# Redesigning a nanobody against a bacterial STAS/SEC14 domain-containing protein

The target, a bacterial STAS/SEC14 domain-containing protein: MFEITQCGDNRIDMSFGGKLDSEEMKALLDEFVDKTKDVENGTMLYTIHEFDFPTLSAIGVELTRLPELFRHTRKFKKVAVLAEQQWIRKISELEGMLFPGLDIKGFPPNDTENAEAWLTQ

The starting nanobody: QVQLQESGGGLVQAGGSLRLSCAASGHTSSIKFMGWFRQAPGKEREFVGAISVSKGKTSYADSVKDRFTISRDNAKNTVYLEMNNLKPEDTAVYYCAAFTGYNLFLLGGLDSFYWGQGTQVTVSS

The predicted pose of the binder on its target:
């Protein structure tokens, strides 16, 4: 399952949990593109639920959609990732270092207050 | 499409050092991150550390920070894990991993993640 919420003021809240099939992943991407089209210097609170390495199958978007995805990702300055698993937080932060002008920081799921404070800095 | 092979495991006394290697082959140009995980008997697989291929930035689990170092040889598509001041609790099977996806896994490619076969590290008292 997934949810994407426009919160105003260039803020998006996003959550992902469980397994998505390819149709659900396409719907997620279509919704992400649509809801981020007018974002400028955005911030995001991104919650990741129930994600296990050994059972991860390739869940992704068609390669032809990647340029569109990157254009919409660049609309954001800060992404706070709420995730129980340390590796998700650490890899997400490393990914942010690949994109100039984007900061990604991970937080435990019970640390929403600090995540919100960081997003407003 | 990406194959990973670890080497360098073995038996070492507490306080000692060991260097693991992981060679990548196949579609290696698609790899964005490489890293190490470990699994002790009866425990879940846990993150050790990772390195970004393009910029060489590293991140480590808190339990190994300042003792372990990850480096990469781009010419050989090989990542290393240098383990110093080893402790009995570092005993585990160490797995190499390669990430080919971008951005929070949801926005990545079809083949986002690959594992090696693992190499045993045993630290004796």
């Amino acid at each position: 399952m997934f949810e994407i919420t426009q919160c105003g003021d260039n803020r998006i809240d996003m959550s992902f949990g469980g397994k998505l099939d390819s149709e659900e992943m396409k719907a997620l991407l279509d919704e992400f593109v649509d809801k981020t089209k007018d974002v400028e210097n955005g911030t995001m609170l991104y919650t990741i639920h129930e994600f296990d390495f050994p059972t991860l199958s390739a869940i992704g978007v068609e390669l032809t959609r990647l340029p569109e995805l990157f254009r919409h990702t660049r609309k954001f300055k800060k992404v706070a990732v709420l995730a129980e698993q340390q590796w998700i937080r650490k890899i997400s932060e490393l990914e942010g270092m690949l994109f100039p002008g984007l900061d990604i920081k991970g937080f435990p799921p019970n640390d929403t207050e600090n995540a919100e404070a960081w997003l407003t800095q | 499409q990406v194959q990973l092979q670890e080497s360098g495991g073995g038996l070492v006394q507490a306080g000692g050092s060991l260097r693991l290697s992981c060679a990548a082959s196949g579609h290696t140009s698609s790899i964005k991150f490489m890293g190490w995980f470990r699994q002790a008997p009866g425990k879940e697989r846990e993150f050790v550390g990772a390195i970004s291929v393009s910029k060489g930035k590293t991140s480590y689990a808190d339990s190994v920070k300042d003792r372990f170092t990850i480096s990469r040889d781009n010419a050989k598509n090989t990542v290393y894990l240098e383990m110093n001041n080893l402790k009995p609790e570092d005993t585990a099977v160490y797995y190499c991993a390669a990430f080919t996806g971008y951005n929070l896994f949801l926005l990545g490619g079809l083949d986002s993640f690959y594992w090696g076969q693992g190499t045993q590290v045993t630290v004796s008292s």

The starting site was a largely hydrophobic, helical surface of the target, including F53, L56, W87, I91, L94, M97 and L98, with E95 offering a polar foothold. The nanobody covered it with all three CDRs and several framework aromatics.

Every structure and binding effect here was computed, so these are plausible estimates rather than measurements. Numbering runs sequentially along each chain, not by an antibody scheme. Swaps are always in the binder, and "the parent" means the best design at that point.

## 1. D111E

We began with D111E in CDR3, and the prediction was no change in binding. The aspartate had grazed target A58. The longer glutamate lay against target G60 and hydrogen-bonded to the V61 backbone, to no evident benefit, so the parent stayed.

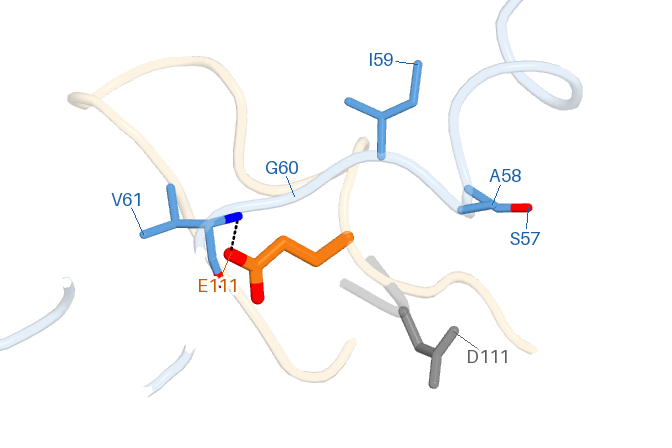
D111E beside target A58, G60 and V61, with the old side chain gray, the new one orange and target residues blue. Only one of the repeated predictions is pictured each time, with dashes for its possible hydrogen bonds; some don't hold up in repeat predictions, and the text doesn't count them.

## 2. L107E

With L107E in CDR3, the binder was predicted to bind as before. The leucine had rested on target L69, whereas the glutamate only brushed M25, L66 and L69 in a shifted pose. That leucine contact seemed dispensable, but the swap was not kept.

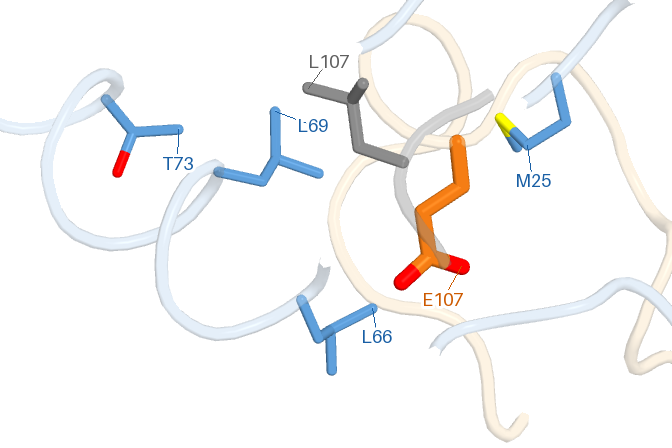
L107E near target M25, L66 and L69.

## 3. F105I

Predicted affinity for F105I, also in CDR3, was unaltered. The ring's packing on target W87 and I91 gave way to glancing contacts with S92 and E95. The contacts did not explain why this cost nothing. F105 stayed.

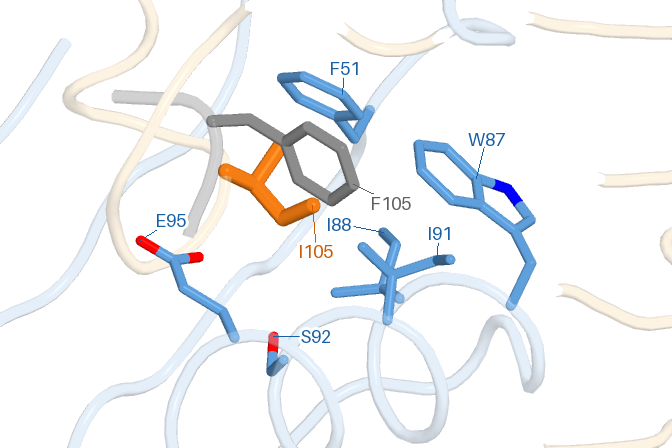
F105I near target W87, I91, S92 and E95.

## 4. K57Y, N103T

Next came K57Y with N103T, predicted to enhance binding. In CDR2, the tyrosine added target L98 to the lysine's M97 contact. In CDR3, the threonine kept the backbone hydrogen bond to target E95, added bonds to S92 and E95, and packed against W87 and I91.

Threonine's hydroxyl and methyl plausibly suited this mixed surface, but the pose also moved, and neither swap could be credited alone. This mutant became the parent.

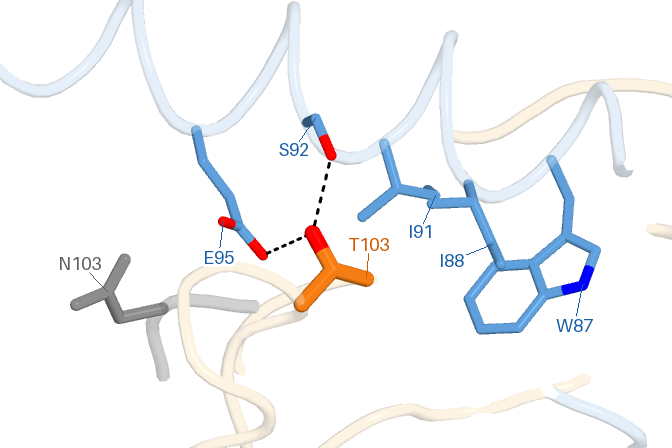
N103T among target W87, I91, S92 and E95, with the old binder laid onto the new pose.

## 5. F33I, A50G, Y57E, L106T

Carrying F33I, A50G, Y57E and L106T, the binder was expected to bind less readily. I33 in CDR1 traded target L98 for I91, G50 barely reached L94, and E57 kept M97 but lost L98. T106 left target F16 and F51 for V61.

The pose shifted, and binder D62 lost its salt bridge to target K90. Smaller or more polar side chains may have covered the hydrophobic surface less well. The mutant was dropped.

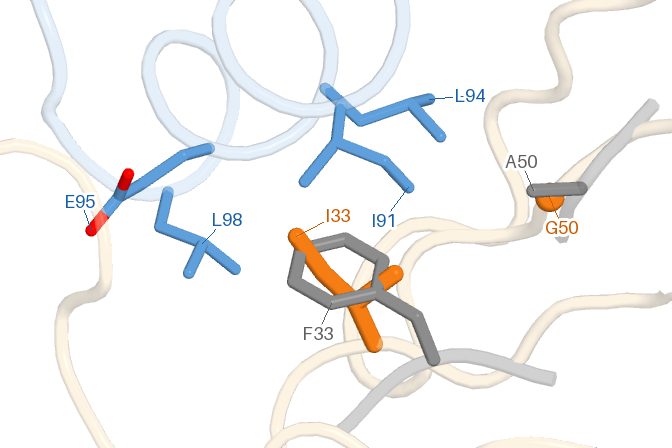
F33I and A50G facing target I91, L94, E95 and L98.

## 6. T58L

Computed affinity for T58L in CDR2 was unchanged. Both side chains only skimmed target L94, so the extra hydrophobic bulk apparently found little to bury. The parent stood.

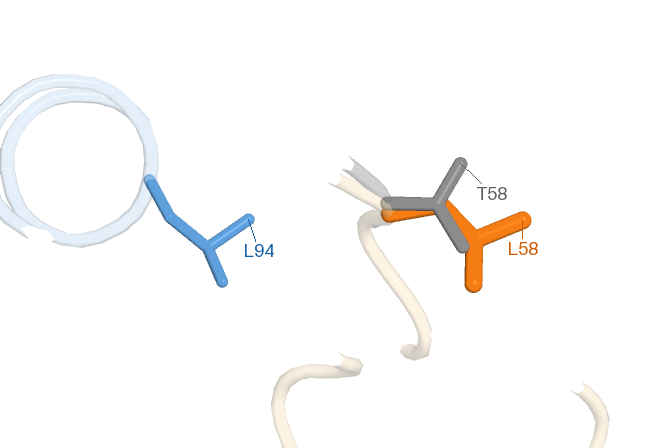
T58L beside target L94.

## 7. L106V

For L106V in CDR3, the call was no predicted effect on binding. Valine held target F16 but lost F51, and binder F47 slipped off target I91. This modest trimming was tolerated but not retained.

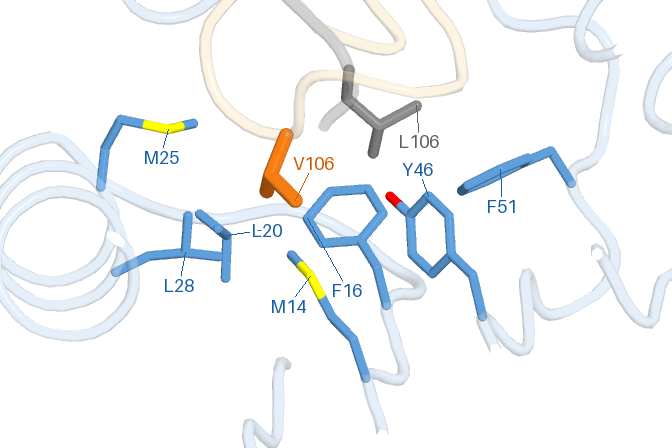
L106V near target F16 and F51.

## 8. Y57V, Y102F, T103F, F113S

With Y57V, Y102F, T103F and F113S, the binder was modelled as binding less readily. V57 exchanged target L98 for L94, and F102 exchanged E95 for F99. F103 kept the backbone bond to target E95 but lost the threonine's other hydrogen bonds.

S113 made no steady contact where phenylalanine had packed on target F53 and W87. Losing that aromatic cover was a plausible cause, though not isolated. The parent remained.

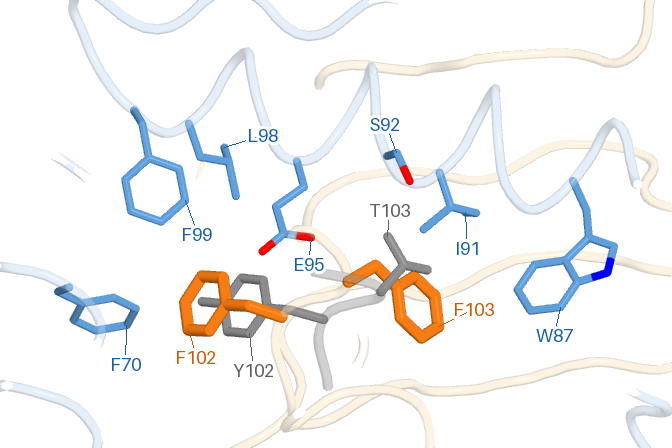
T103F and Y102F near target F70, W87, E95 and F99.

## 9. L107M

L107M left predicted affinity where it was. The leucine, by now against target V61, L66, L69 and F70, gave way to a methionine on F16. The pose shifted and binder L106 lost target F16, suggesting that the loop merely redistributed its contacts. The swap was set aside.

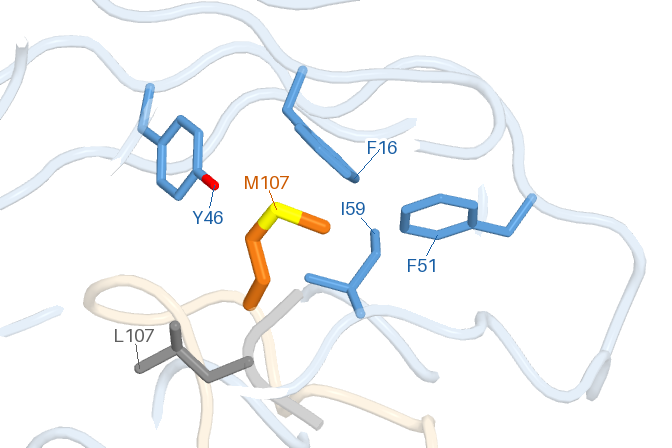
L107M near target F16, Y46 and F51, with the old binder laid onto the new pose.

## 10. S52L

We then looked at S52L in CDR2, which was predicted to strengthen binding. Serine had hardly touched target L98, while leucine packed on both L94 and L98. Binder F33, K55 and Y57 gave up L98, Y102 gained it, and D62 formed a backbone hydrogen bond with target Q86.

This lone swap probably worked by fitting an aliphatic side chain against two leucines on the target helix. It was carried forward.

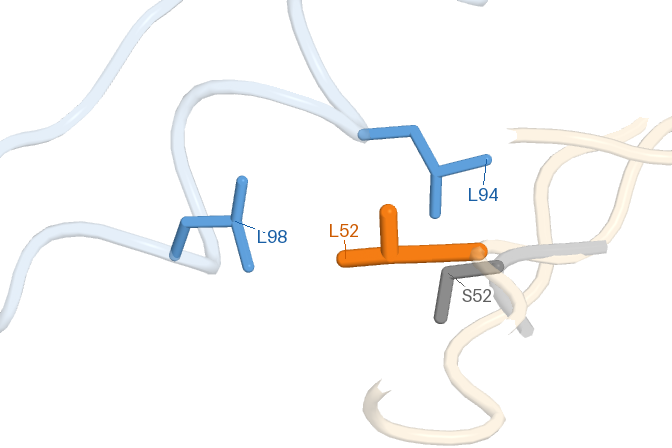
S52L facing target L94 and L98.

## 11. T58Q

With T58Q, the binder was expected to bind as before. Glutamine only grazed target L94, as threonine and leucine had, so this position looked peripheral. T58 stayed.

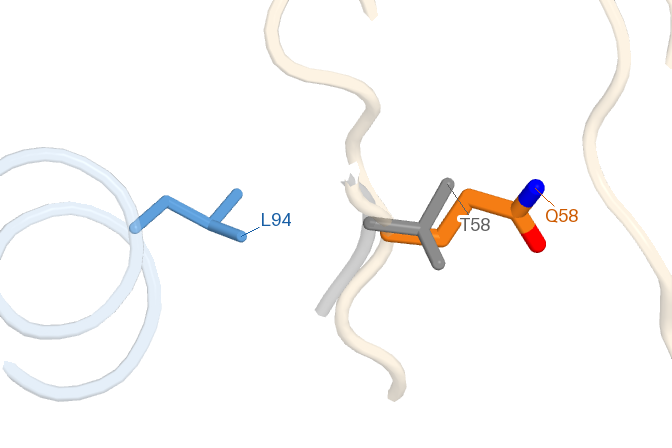
T58Q beside target L94.

## 12. T103F, L107V

Modelled affinity for T103F with L107V was unaltered. F103 packed on target W87, I88 and I91, keeping only the backbone bond to E95. V107 reached target F16, where leucine had just brushed V61. New packing may have offset the lost hydrogen bonds, which were evidently not essential. Neither swap was kept.

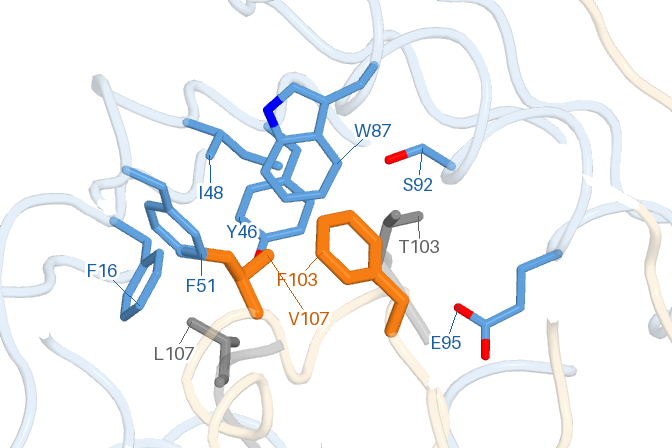
T103F and L107V near target F16, W87, S92 and E95.

## 13. S59F, Y102L, G108P, G109M

Combining S59F, Y102L, G108P and G109M was predicted to reduce binding sharply. In the parent, S59 had sat on target L94, Y102 on E95 and L98, and the glycines lightly along the stretch from A58 to V61.

The mutant could not be placed reliably, so there were no new contacts to read. Replacing both glycines may have denied CDR3 its shape, but any of the swaps could have contributed. It was discarded.

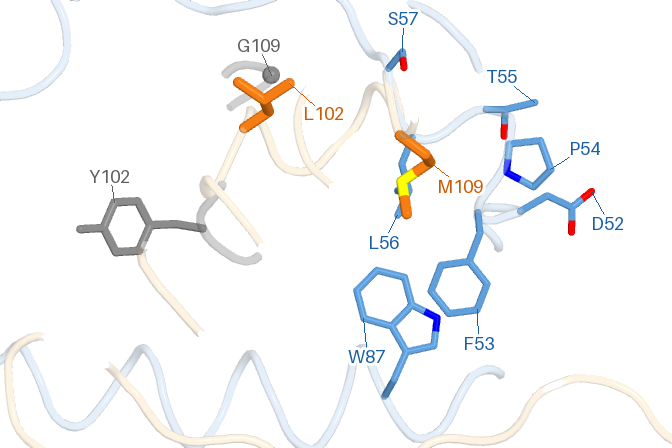
G109M and Y102L with target F53, L56 and W87, the mutant laid onto the parent's pose.

## 14. F33Y, I51P

With F33Y and I51P, the binder was predicted to bind far less readily, and its position on the target was uncertain. F33 had packed on target I91, L94 and E95, while I51 had made no steady contact. Proline may have distorted the strand at the base of CDR2, or the new hydroxyl may have fitted poorly. The parent stayed.

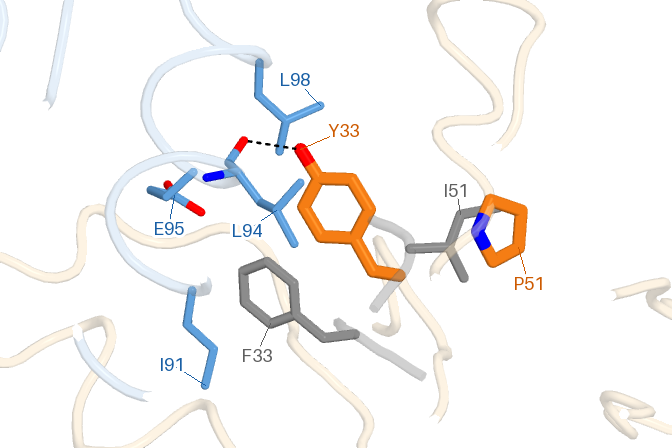
F33Y and I51P shown with target I91, L94, E95 and L98.

## 15. F33I, Y57K, L106F, L107G

Predicted affinity for F33I, Y57K, L106F and L107G together was improved. I33 kept target I91 and L94, and the restored K57 lay along L94 and M97. F106 reached target M14, L28, L29 and L69, where leucine had packed only on F51. G107 just brushed target F16 and Y46.

Glycine may have freed the loop to seat the ring in that hydrophobic pocket, though no swap was isolated. Binder D62 lost its salt bridge to target K90, yet this mutant became the parent.

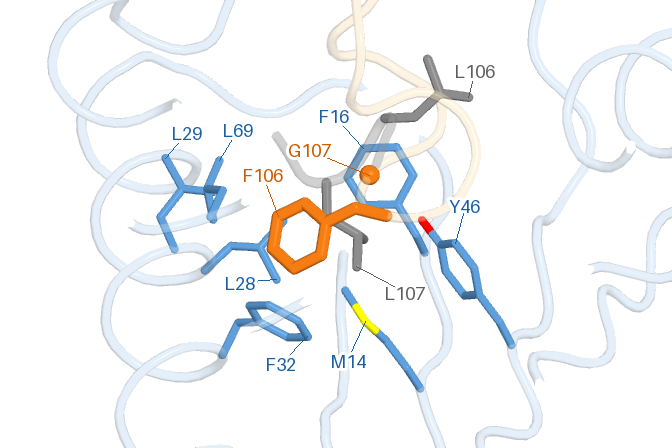
L106F and L107G near target M14, L28, L29 and L69, with the old binder laid onto the new pose.

## 16. L52Y, K55L, L104W, F106M

For L52Y, K55L, L104W and F106M, the prediction was much weaker binding. Y52 lost target M97, and L55 only skimmed M97 and L98. W104 gave up packing on target W87 for a backbone bond to E95. M106 gained a backbone bond to target Y46 but lost L28 and L29.

Hydrophobic fit seemed to suffer in several places at once, and the mutant was dropped.

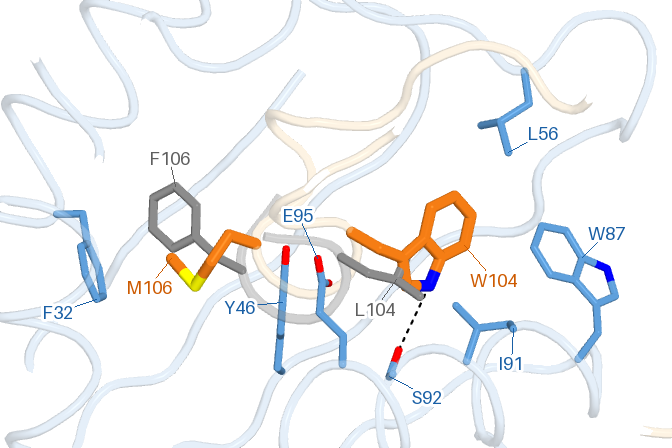
L104W and F106M near target Y46, W87 and E95.

## 17. Y102Q

Y102Q in CDR3 was predicted to weaken binding. The tyrosine had packed on target F70, whereas glutamine lay against target F99 instead. An amide was probably a poor substitute for a ring in this aromatic corner, so Y102 stayed.

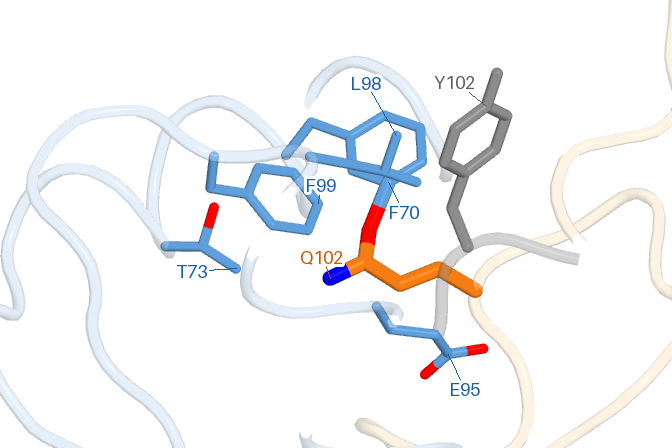
Y102Q near target F70 and F99.

## What the target wants

The best design overall was mutant 15, carrying F33I, S52L, N103T, L106F and L107G. It had a confidently modelled interface and was predicted to bind far better than the start.

Its sequence: QVQLQESGGGLVQAGGSLRLSCAASGHTSSIKIMGWFRQAPGKEREFVGAILVSKGKTSYADSVKDRFTISRDNAKNTVYLEMNNLKPEDTAVYYCAAFTGYTLFFGGGLDSFYWGQGTQVTVSS

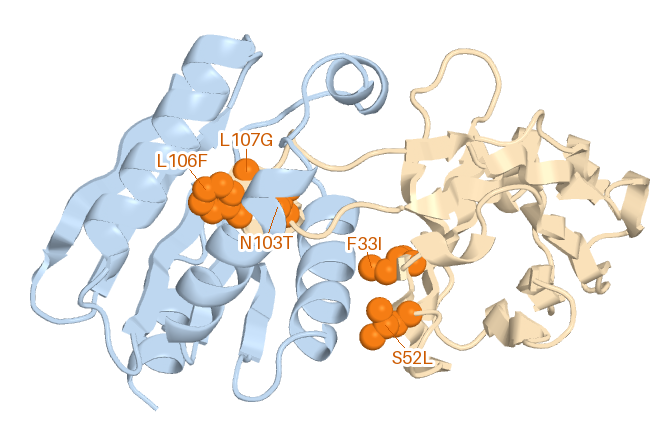
The final complex, with the target pale blue, the binder pale orange and side chains that differ from the start as orange spheres.

The predictions favored well-fitted hydrophobic cover. Along target I91, L94, M97 and L98, that meant binder I33, L52 and the hydrocarbon stem of K57, with leucine at 52 the best-supported single gain. Binder F37, F47, L104, F113 and W115 together covered target F53 and W87.

In CDR3, the predictions favored tyrosine at 102 against target F70 and, with glycine at 107, phenylalanine at 106 in the pocket of target M14, L28, L29 and L69. Binder F105 ended against target T73, F99 and I104. Positions 58, 107 and 111 were tolerant when swapped alone, and extra hydrogen bonds did not guarantee a predicted gain.

The predictions argued against glutamine at 102. Less certainly, since these came only in combination, they disfavored stripping the ring from 113, adding bulk at 52 and 104, placing proline at 51, or replacing the glycines at 108 and 109.